A nanobody against a carboxypeptidase regulatory-like domain

The surface this nanobody covers is a patch of strands and neighbouring loops on a carboxypeptidase regulatory-like domain-containing protein from Cytophagales. It mixes aromatic and small hydrophobic side chains with polar and charged ones, and leaves some backbone open to hydrogen bonding.

The target sequence: MNTNPSVITGSVCTADKQPVAEARVYFVAGPVALPDITTLTDSAGKFSLSAPVDGTYQIGCTVDGFEPATASVAITKGENAQLEISLKR

The starting nanobody: QVQLQESGGGLVEAGGSLRLSCLGSGLISSFDFVGWFRQAPGKEREFVASIVVRSGSANYADSVKGRFTISRDNAKNTVYLQMSSLKPEDTAVYYCAGINKFEPRVWGQGTQVTVSS

A model of the two together, with the target as the first chain:
């Protein structure tokens, strides 16, 4: 039985591929109740989130000056997943 | 402070359609996102669809893609969930939720959808 959470890693950038630091990344929805925790992107626009179970997660991203965005990612067989979020002004 | 109220649920035959409404007591545009979630008996509440309130951009759970459409009408202060090609497994209490990064999410009271085979 696999009890270790999977990792959702990803990046946040503008449409022209510039990294967005200090963007707030958080779960909008998932297959189970999730902690109300926000992580921040680093200087390269990177983030990670822990996904405790398999299923589909909706990831929200908000930062001043940009329209809020969401993206969907699926975790299967306890595998890690990657996600890219592109923001518009 | 904004309160949400769902409506439009009911009993429908498999293959049928319903439109759910989520009405705010105050401006729904104060949320970043509005989402629809559902909970069947004995199961955890699951994501159905979400909309970015300002742009209208939508996301869907895989189980409802192509069958459900989320939309908003800012003039009526309402978010809708148009459900079509309904299946018995869509039977659940449907909740809308308002989501901001600064405040706890706001939940409606729920509306029952029952799909008969």
């Amino acid at each position: 039985m696999n009890t270790n959470p999977s990792v959702i890693t990803g990046s946040v950038c503008t449409a022209d591929k510039q990294p967005v630091a200090e963007a707030r990344v958080y779960f909008v929805a998932g297959p189970v109740a999730l902690p109300d925790i926000t992580t921040l992107t680093d200087s390269a626009g990177k983030f990670s989130l822990s996904a405790p179970v398999d299923g589909t997660y909706q990831i929200g991203c908000t930062v001043d000056g940009f329209e809020p965005a969401t993206a969907s990612v699926a975790i299967t067989k306890g595998e890690n997943a990657q996600l890219e979020i592109s923001l518009k002004r | 402070q904004v309160q949400l109220q769902e409506s439009g649920g009911g009993l429908v035959e498999a293959g049928g359609s319903l439109r759910l409404s989520c009405l705010g007591s105050g401006l729904i545009s104060s949320f970043d996102f509005v989402g629809w979630f559902r909970q069947a008996p004995g199961k955890e509440r699951e994501f159905v669809a979400s909309i970015v309130v300002r742009s209208g951009s939508a996301n869907y759970a895989d189980s409802v893609k192509g069958r459900f459409t989320i939309s908003r009408d800012n003039a009526k202060n309402t978010v809708y969930l148009q459900m079509s090609s309904l299946k018995p497994e869509d039977t659940a209490v449907y909740y809308c939720a308002g989501i901001n990064k600064f405040e706890p999410r706001v939940w409606g009271q729920g509306t029952q959808v029952t799909v008969s085979s």

All structures and outcomes here are computed predictions about the interface, not measurements. Numbering is sequential along each chain, with no antibody scheme applied. Each mutant is made from, and compared with, the best design so far, called the parent sequence.

We begin in the binder's CDR2 with serine 55 to arginine. The serine rests against target Glu67. Relative to the parent sequence, the change is predicted to disfavor complex formation. The mutant has no reliable pose, so the apparent opportunity to pair opposite charges is not enough. Ser55 stays.

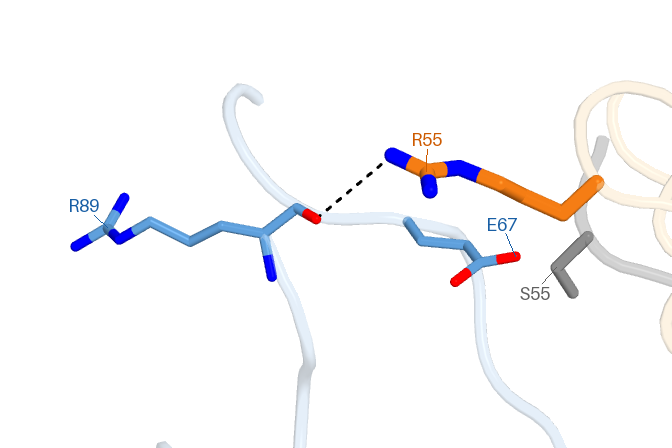
Serine 55 to arginine near target Glu67 and Arg89, with the old side chain gray, the new one orange and target residues blue. In every panel, a dashed line is a polar contact in that particular model; the discussion ignores those that don't recur across predictions.

Next comes arginine 105 to alanine, in CDR3. The arginine hydrogen bonds to the backbone of target Phe27 and Val28. In short, binding is predicted to be worse. No dependable pose emerges, plausibly because a methyl group cannot replace those bonds. Arg105 is retained.

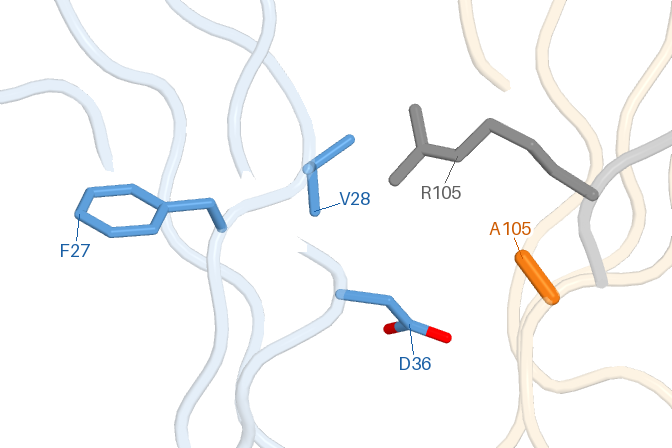
Arginine 105 to alanine, with target Phe27, Val28 and Asp36.

In CDR1, phenylalanine 33 to valine replaces a ring that lies against target Tyr26, Thr62, Pro68, Ala69 and Thr70. This binder is predicted to be tighter than the parent sequence. Valine contacts only target Thr70, but binder Asp32 gains a hydrogen bond to target Thr62, and binder Ile99 settles against target Tyr26 and Val28. The smaller side chain may let its neighbours approach more closely. Val33 is carried forward.

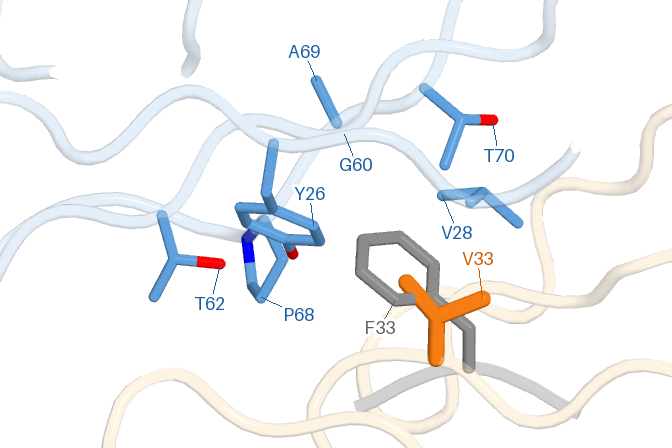
Phenylalanine 33 to valine, with target Tyr26, Val28, Thr62, Pro68 and Thr70.

Serine 50 to leucine alters a CDR2 residue that only grazes target Val28 and Thr70. The predicted verdict on binding is favorable. Leucine packs against target Gln58 and Thr70, perhaps filling spare room, although binder Asp32 lets go of target Thr62 and binder Val33 loses its packing on target Thr70. Leu50 joins the parent sequence.

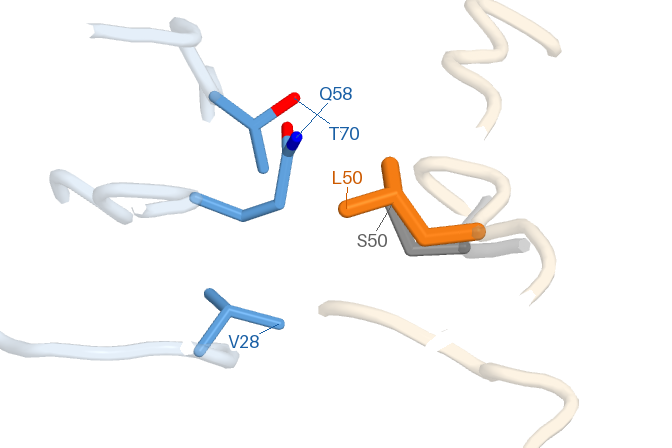
Serine 50 to leucine, with target Val28, Gln58 and Thr70.

The next mutant combines valine 52 to tyrosine with arginine 54 to methionine. The valine sits on target Pro68 and Thr70, while the arginine lies along target Glu67 and hydrogen bonds to the backbone of target Phe66. The result is a much looser binder, by prediction, with no trustworthy pose. Tyrosine may be too bulky, and methionine cannot donate that hydrogen bond, but the effects cannot be separated. Neither change is kept.

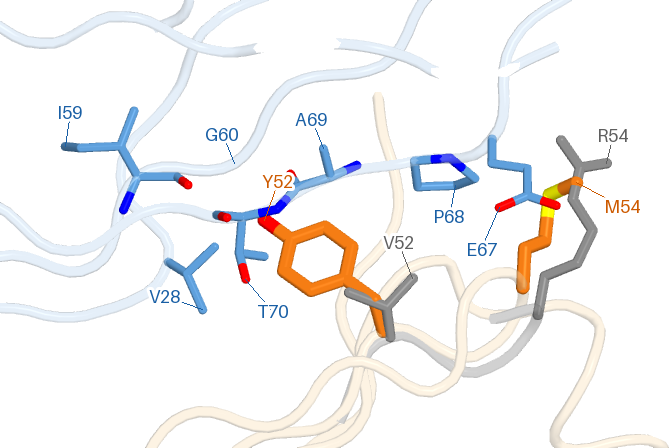
Valine 52 to tyrosine and arginine 54 to methionine, laid onto the parent's pose, with target Glu67, Pro68 and Thr70.

Lysine 101 to tryptophan concerns a CDR3 residue that contacts target Tyr26, Thr38 and Thr62, with a hydrogen bond to Thr38. Predicted binding is severely impaired. The mutant cannot be placed with confidence, so there are no contacts to explain why. The parent sequence stands.

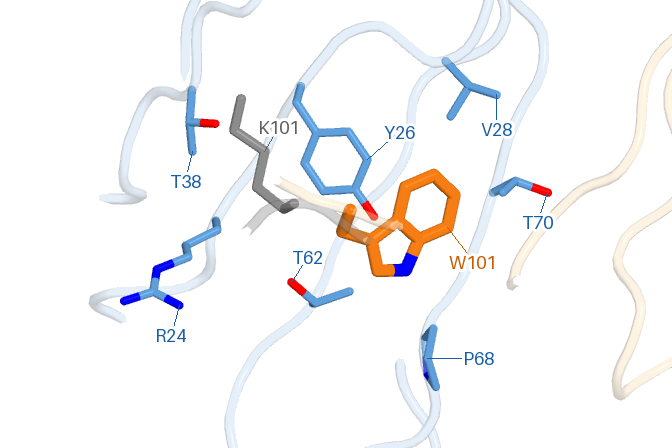
Lysine 101 to tryptophan, with target Arg24, Tyr26, Thr38 and Thr62.

Now take asparagine 59 to serine together with arginine 105 to leucine. The asparagine hydrogen bonds to target Gln58; the arginine bonds to the backbone of target Phe27 and Val28 and leans on Val28. The pair is predicted to disfavor complex formation strongly, and the pose is uncertain. Leucine, like alanine, lacks side-chain hydrogen bond donors, though the shorter residue at 59 may also contribute. Both changes are dropped.

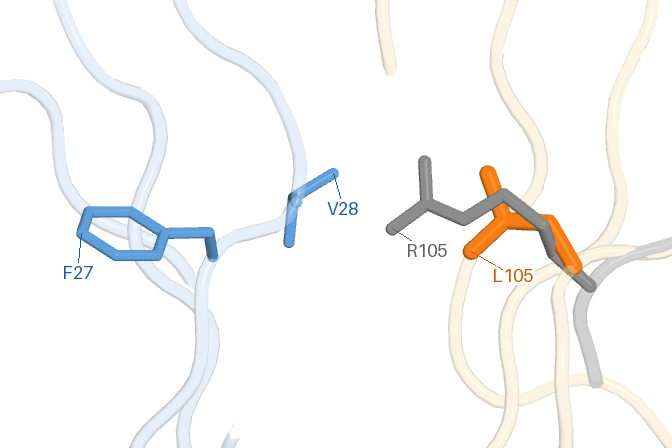
Arginine 105 to leucine, laid onto the parent's pose, with target Phe27 and Val28.

Valine 33 to phenylalanine restores the original ring where valine now just brushes target Tyr26, Val28 and Thr70. Put briefly, expect much worse binding. No convincing pose is found. The starting design did accommodate this ring, so it may be harder to fit with Leu50 occupying nearby space. Val33 remains.

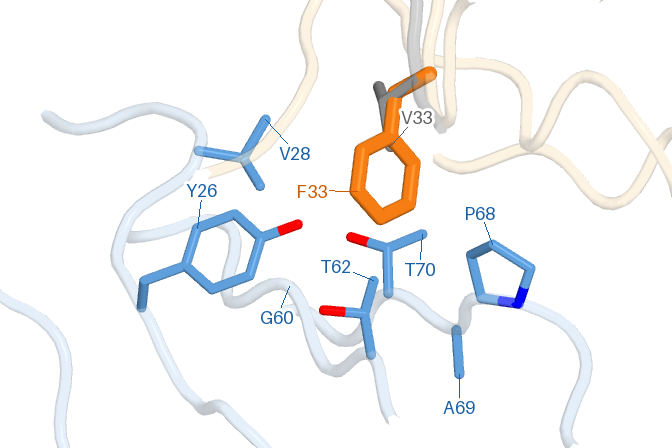
Valine 33 to phenylalanine, with target Tyr26, Val28, Thr62, Pro68 and Thr70.

Serine 55 to glutamine lengthens a side chain that now makes only glancing contact with target Glu67. The modelled binder is far looser than the parent sequence. Yet glutamine packs against Glu67 and hydrogen bonds to it, and binder Asn59 gains a hydrogen bond to target Thr70. These contacts do not explain the loss, and the change is discarded.

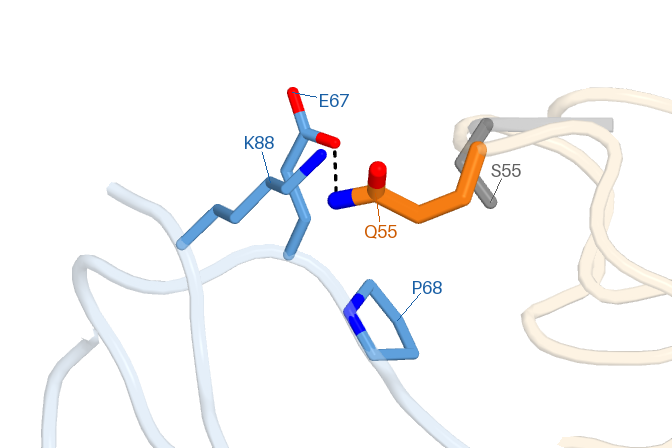
Serine 55 to glutamine, with target Glu67, Pro68 and Lys88.

Another mutant pairs serine 55 to glutamine with phenylalanine 102 to isoleucine. The serine skims target Glu67, and the phenylalanine, in CDR3, rests on target Arg24. The computed verdict is unfavorable. Glutamine again packs on Glu67, but isoleucine finds no lasting contact and binder Arg54 loses its packing on Glu67. Since glutamine alone fares worse still, the loss cannot simply be blamed on isoleucine. Neither is adopted.

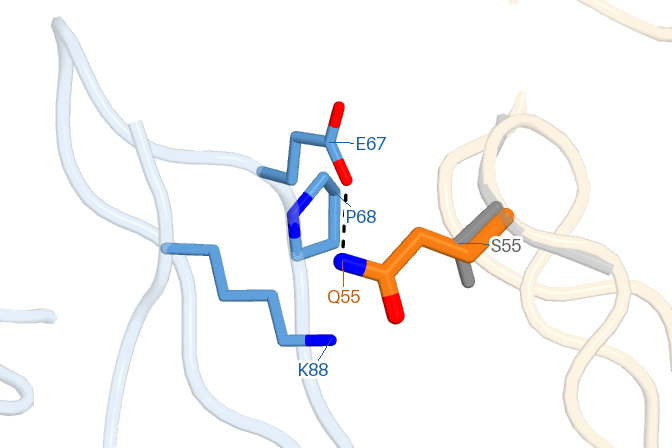
Serine 55 to glutamine in the double mutant, with target Glu67, Pro68 and Lys88.

Arginine 54 to asparagine shortens the residue that lies along target Glu67 and bonds to the backbone of target Phe66. This gives a looser predicted binder than the parent sequence. Asparagine merely grazes target Pro68, although binder Asn59 gains a hydrogen bond to target Thr70. Arginine's reach, and perhaps its positive charge, probably suit this acidic loop better, and it stays.

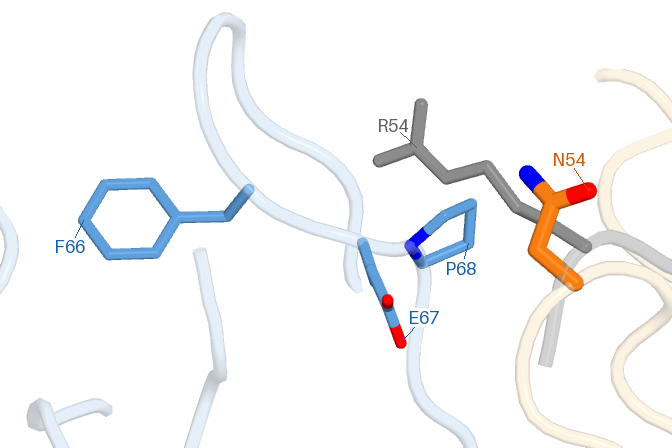
Arginine 54 to asparagine, with target Phe66, Glu67 and Pro68.

Consider valine 33 to phenylalanine with serine 55 to glycine. The valine lightly touches target Tyr26, Val28 and Thr70, and the serine target Glu67. Binding is predicted to be greatly impaired, with no credible pose. The ring alone does much the same, so we learn only that glycine does not rescue it. The parent sequence is unchanged.

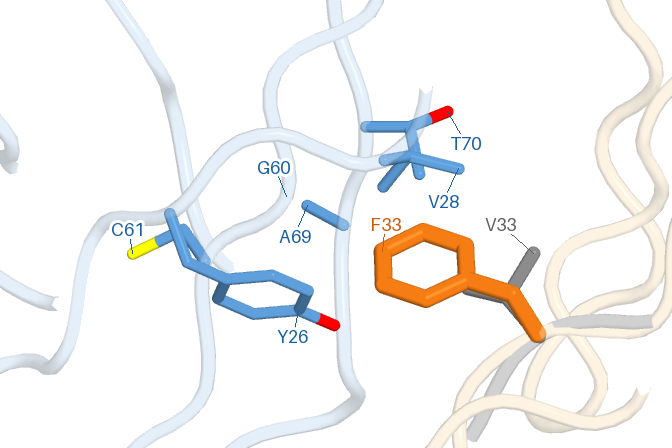
Valine 33 to phenylalanine, laid onto the parent's pose, with target Tyr26, Val28, Ala69 and Thr70.

Serine 30 to arginine now accompanies lysine 101 to tryptophan. The serine, in CDR1, has no persistent target contact; the lysine lies against target Tyr26, Thr38 and Thr62 and bonds to Thr38. Together the changes are predicted to favor complex formation. Tryptophan spreads over target Arg24, Tyr26 and Thr62, and its backbone hydrogen bonds to target Thr38. Binder Asp32 gains hydrogen bonds to target Tyr26 and Thr62 and packs on Thr62, while binder Phe102 leaves target Arg24.

An indole suits aromatic and arginine neighbours, yet the same tryptophan without Arg30 fares badly. Arg30 makes no steady target contact, so its part is unexplained and possibly indirect. Both changes are carried forward.

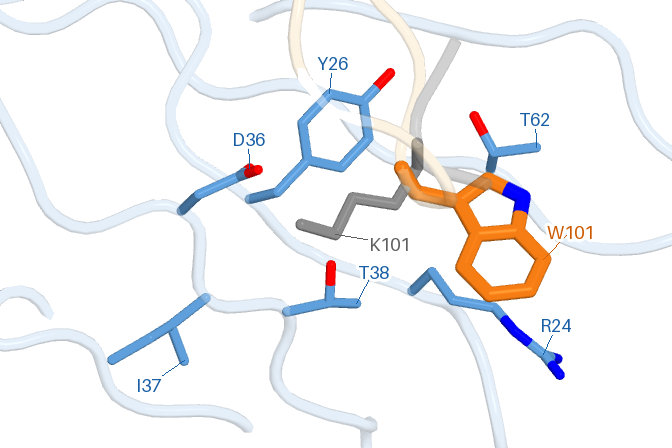
Lysine 101 to tryptophan in the double mutant, with target Arg24, Tyr26, Thr38 and Thr62.

Back in CDR2, leucine 50 to serine comes with valine 52 to isoleucine. The leucine contacts target Gln58 and Thr70, and the valine target Pro68. The short answer is better predicted binding. Serine hydrogen bonds to target Gln58, while isoleucine extends across target Pro68, Ala69 and Thr70. Binder Asn59 trades its hydrogen bond to Gln58 for packing, and binder Ile99 packs on target Tyr26 and Val28. Isoleucine may take over leucine's job of covering Thr70, which would explain why serine now suffices, though neither change is tested alone. Both enter the parent sequence.

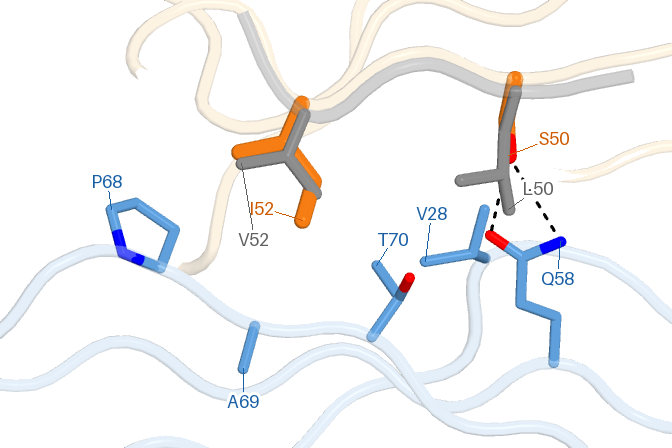
Leucine 50 to serine and valine 52 to isoleucine, with target Gln58, Pro68, Ala69 and Thr70.

Serine 50 to alanine and isoleucine 52 to valine trim the serine bonded to target Gln58 and the isoleucine covering target Pro68, Ala69 and Thr70. The binder is expected to be looser than the parent sequence. Alanine only brushes target Val28, and valine keeps Pro68 and Ala69 but falls short of Thr70. Binder Val33 picks up Thr70, while binder Asn59 loses its packing on Gln58. The missing hydroxyl and methyl may both matter. The pair is rejected.

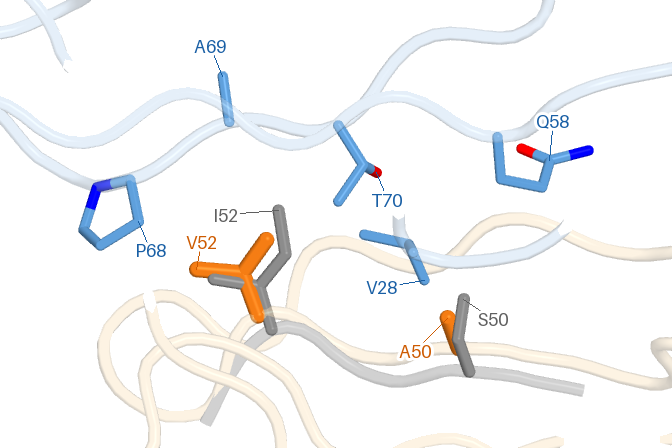
Serine 50 to alanine and isoleucine 52 to valine, with target Val28, Gln58, Pro68 and Thr70.

Arginine 105 to lysine keeps the positive charge. The arginine bonds to the backbone of target Phe27 and Val28, and now also engages target Asp36 through packing, a salt bridge and a backbone hydrogen bond. The predicted verdict is strongly unfavorable, and no reliable pose remains. Charge alone seems insufficient: arginine's flat guanidinium group can probably bridge acceptors that lysine's amine cannot. Arg105 stays.

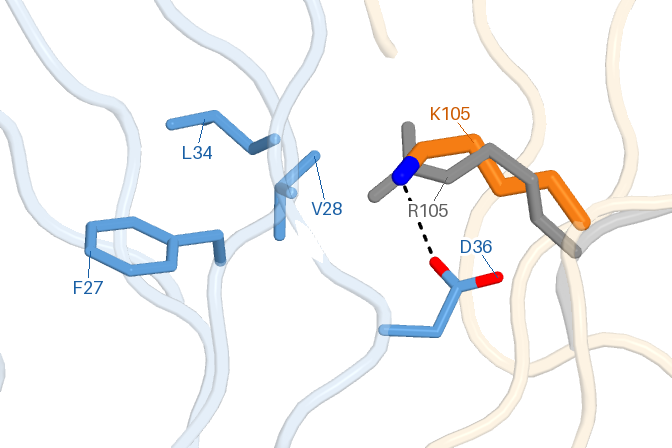
Arginine 105 to lysine, with target Phe27, Val28 and Asp36.

Isoleucine 52 to valine is next combined with tryptophan 101 to glutamate. The isoleucine covers target Pro68, Ala69 and Thr70; the tryptophan covers target Arg24, Tyr26 and Thr62, with its backbone bonded to target Thr38. The prediction is a far looser binder. Glutamate still contacts Arg24 and Tyr26, forming a salt bridge with Arg24 and a hydrogen bond to Thr38, but misses Thr62. Valine misses Thr70. Binder Asp32 loses its bond to target Tyr26 and its packing on Thr62, and binder Val33 leaves target Val28. The salt bridge apparently cannot repay these combined losses, and neither change is kept.

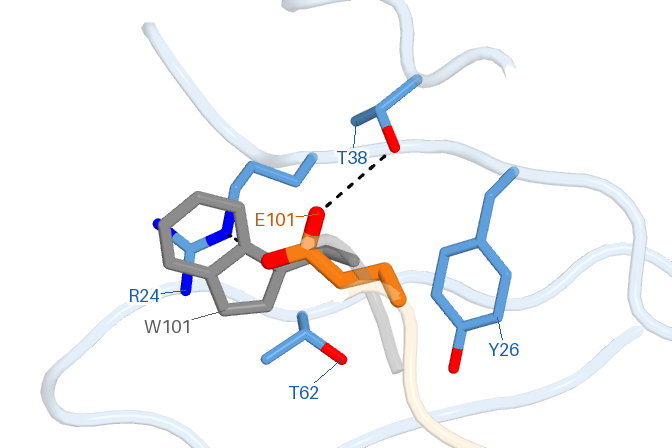
Tryptophan 101 to glutamate, with target Arg24, Tyr26, Thr38 and Thr62.

Aspartate 32 to glutamate is paired with arginine 105 to threonine. The aspartate bonds to target Tyr26 and Thr62 and packs on target Thr62 and Pro68; the arginine holds target Phe27, Val28 and Asp36. Modelled binding is badly impaired. The nanobody takes a different pose, in which glutamate has no stable contact and threonine hydrogen bonds to the backbone of target Thr3 and Pro52. Altering both polar anchors probably undoes the original fit. Both changes are discarded.

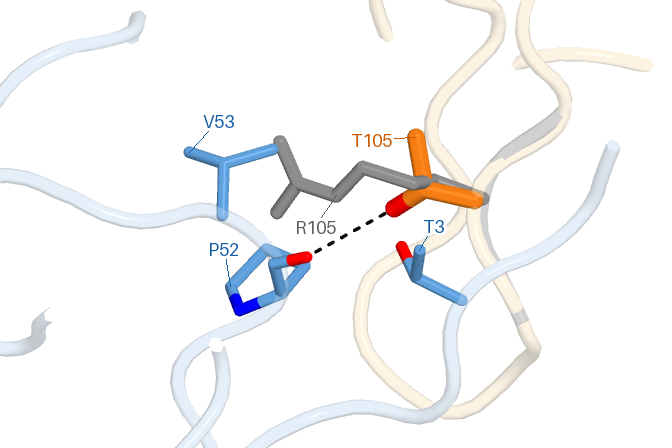
Arginine 105 to threonine, with the old binder laid onto the new pose, near target Thr3, Pro52 and Val53.

The best design overall therefore carries Arg30, Val33, Ile52 and Trp101, with position 50 back at serine. It is predicted to bind far better than the starting nanobody, and its modelled interface is confident.

Its sequence: QVQLQESGGGLVEAGGSLRLSCLGSGLISRFDVVGWFRQAPGKEREFVASIIVRSGSANYADSVKGRFTISRDNAKNTVYLQMSSLKPEDTAVYYCAGINWFEPRVWGQGTQVTVSS

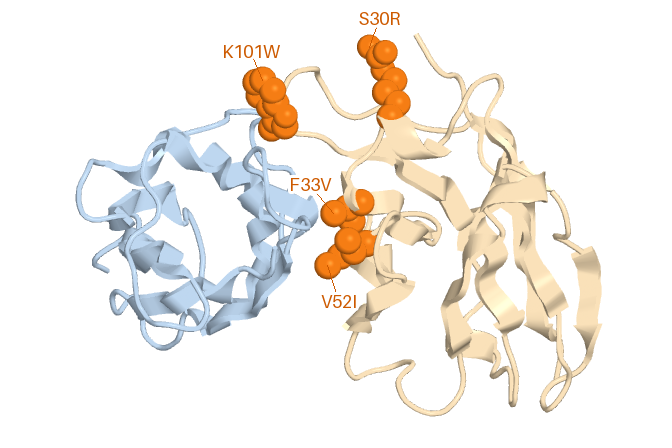
The whole final complex, with the target pale blue, the binder pale orange and side chains that differ from the start as orange spheres.

What does this target want? The predictions most consistently favor arginine at binder position 105, bonding to the backbone of target Phe27 and Val28 and pairing with target Asp36. They favor tryptophan at 101 over target Arg24, Tyr26 and Thr62, though only in the company of Arg30, with binder Asp32 bonding to the same tyrosine and threonine. Position 33 is best with compact valine. In CDR2, the preferred combination is isoleucine at 52 across target Pro68 to Thr70, serine at 50 bonding to target Gln58, and a long arginine at 54 beside target Glu67. Binder Ile99 covers target Tyr26 and Val28, and framework Phe37 and Phe47 cover target Ala29, although these three are never varied.

The predictions argue against replacing Arg105, even with lysine, against a phenylalanine at 33, and against the longer arginine or glutamine at 55. They also caution against trusting an added hydrogen bond or salt bridge by itself, since a side chain's value here depends on the rest of the binder.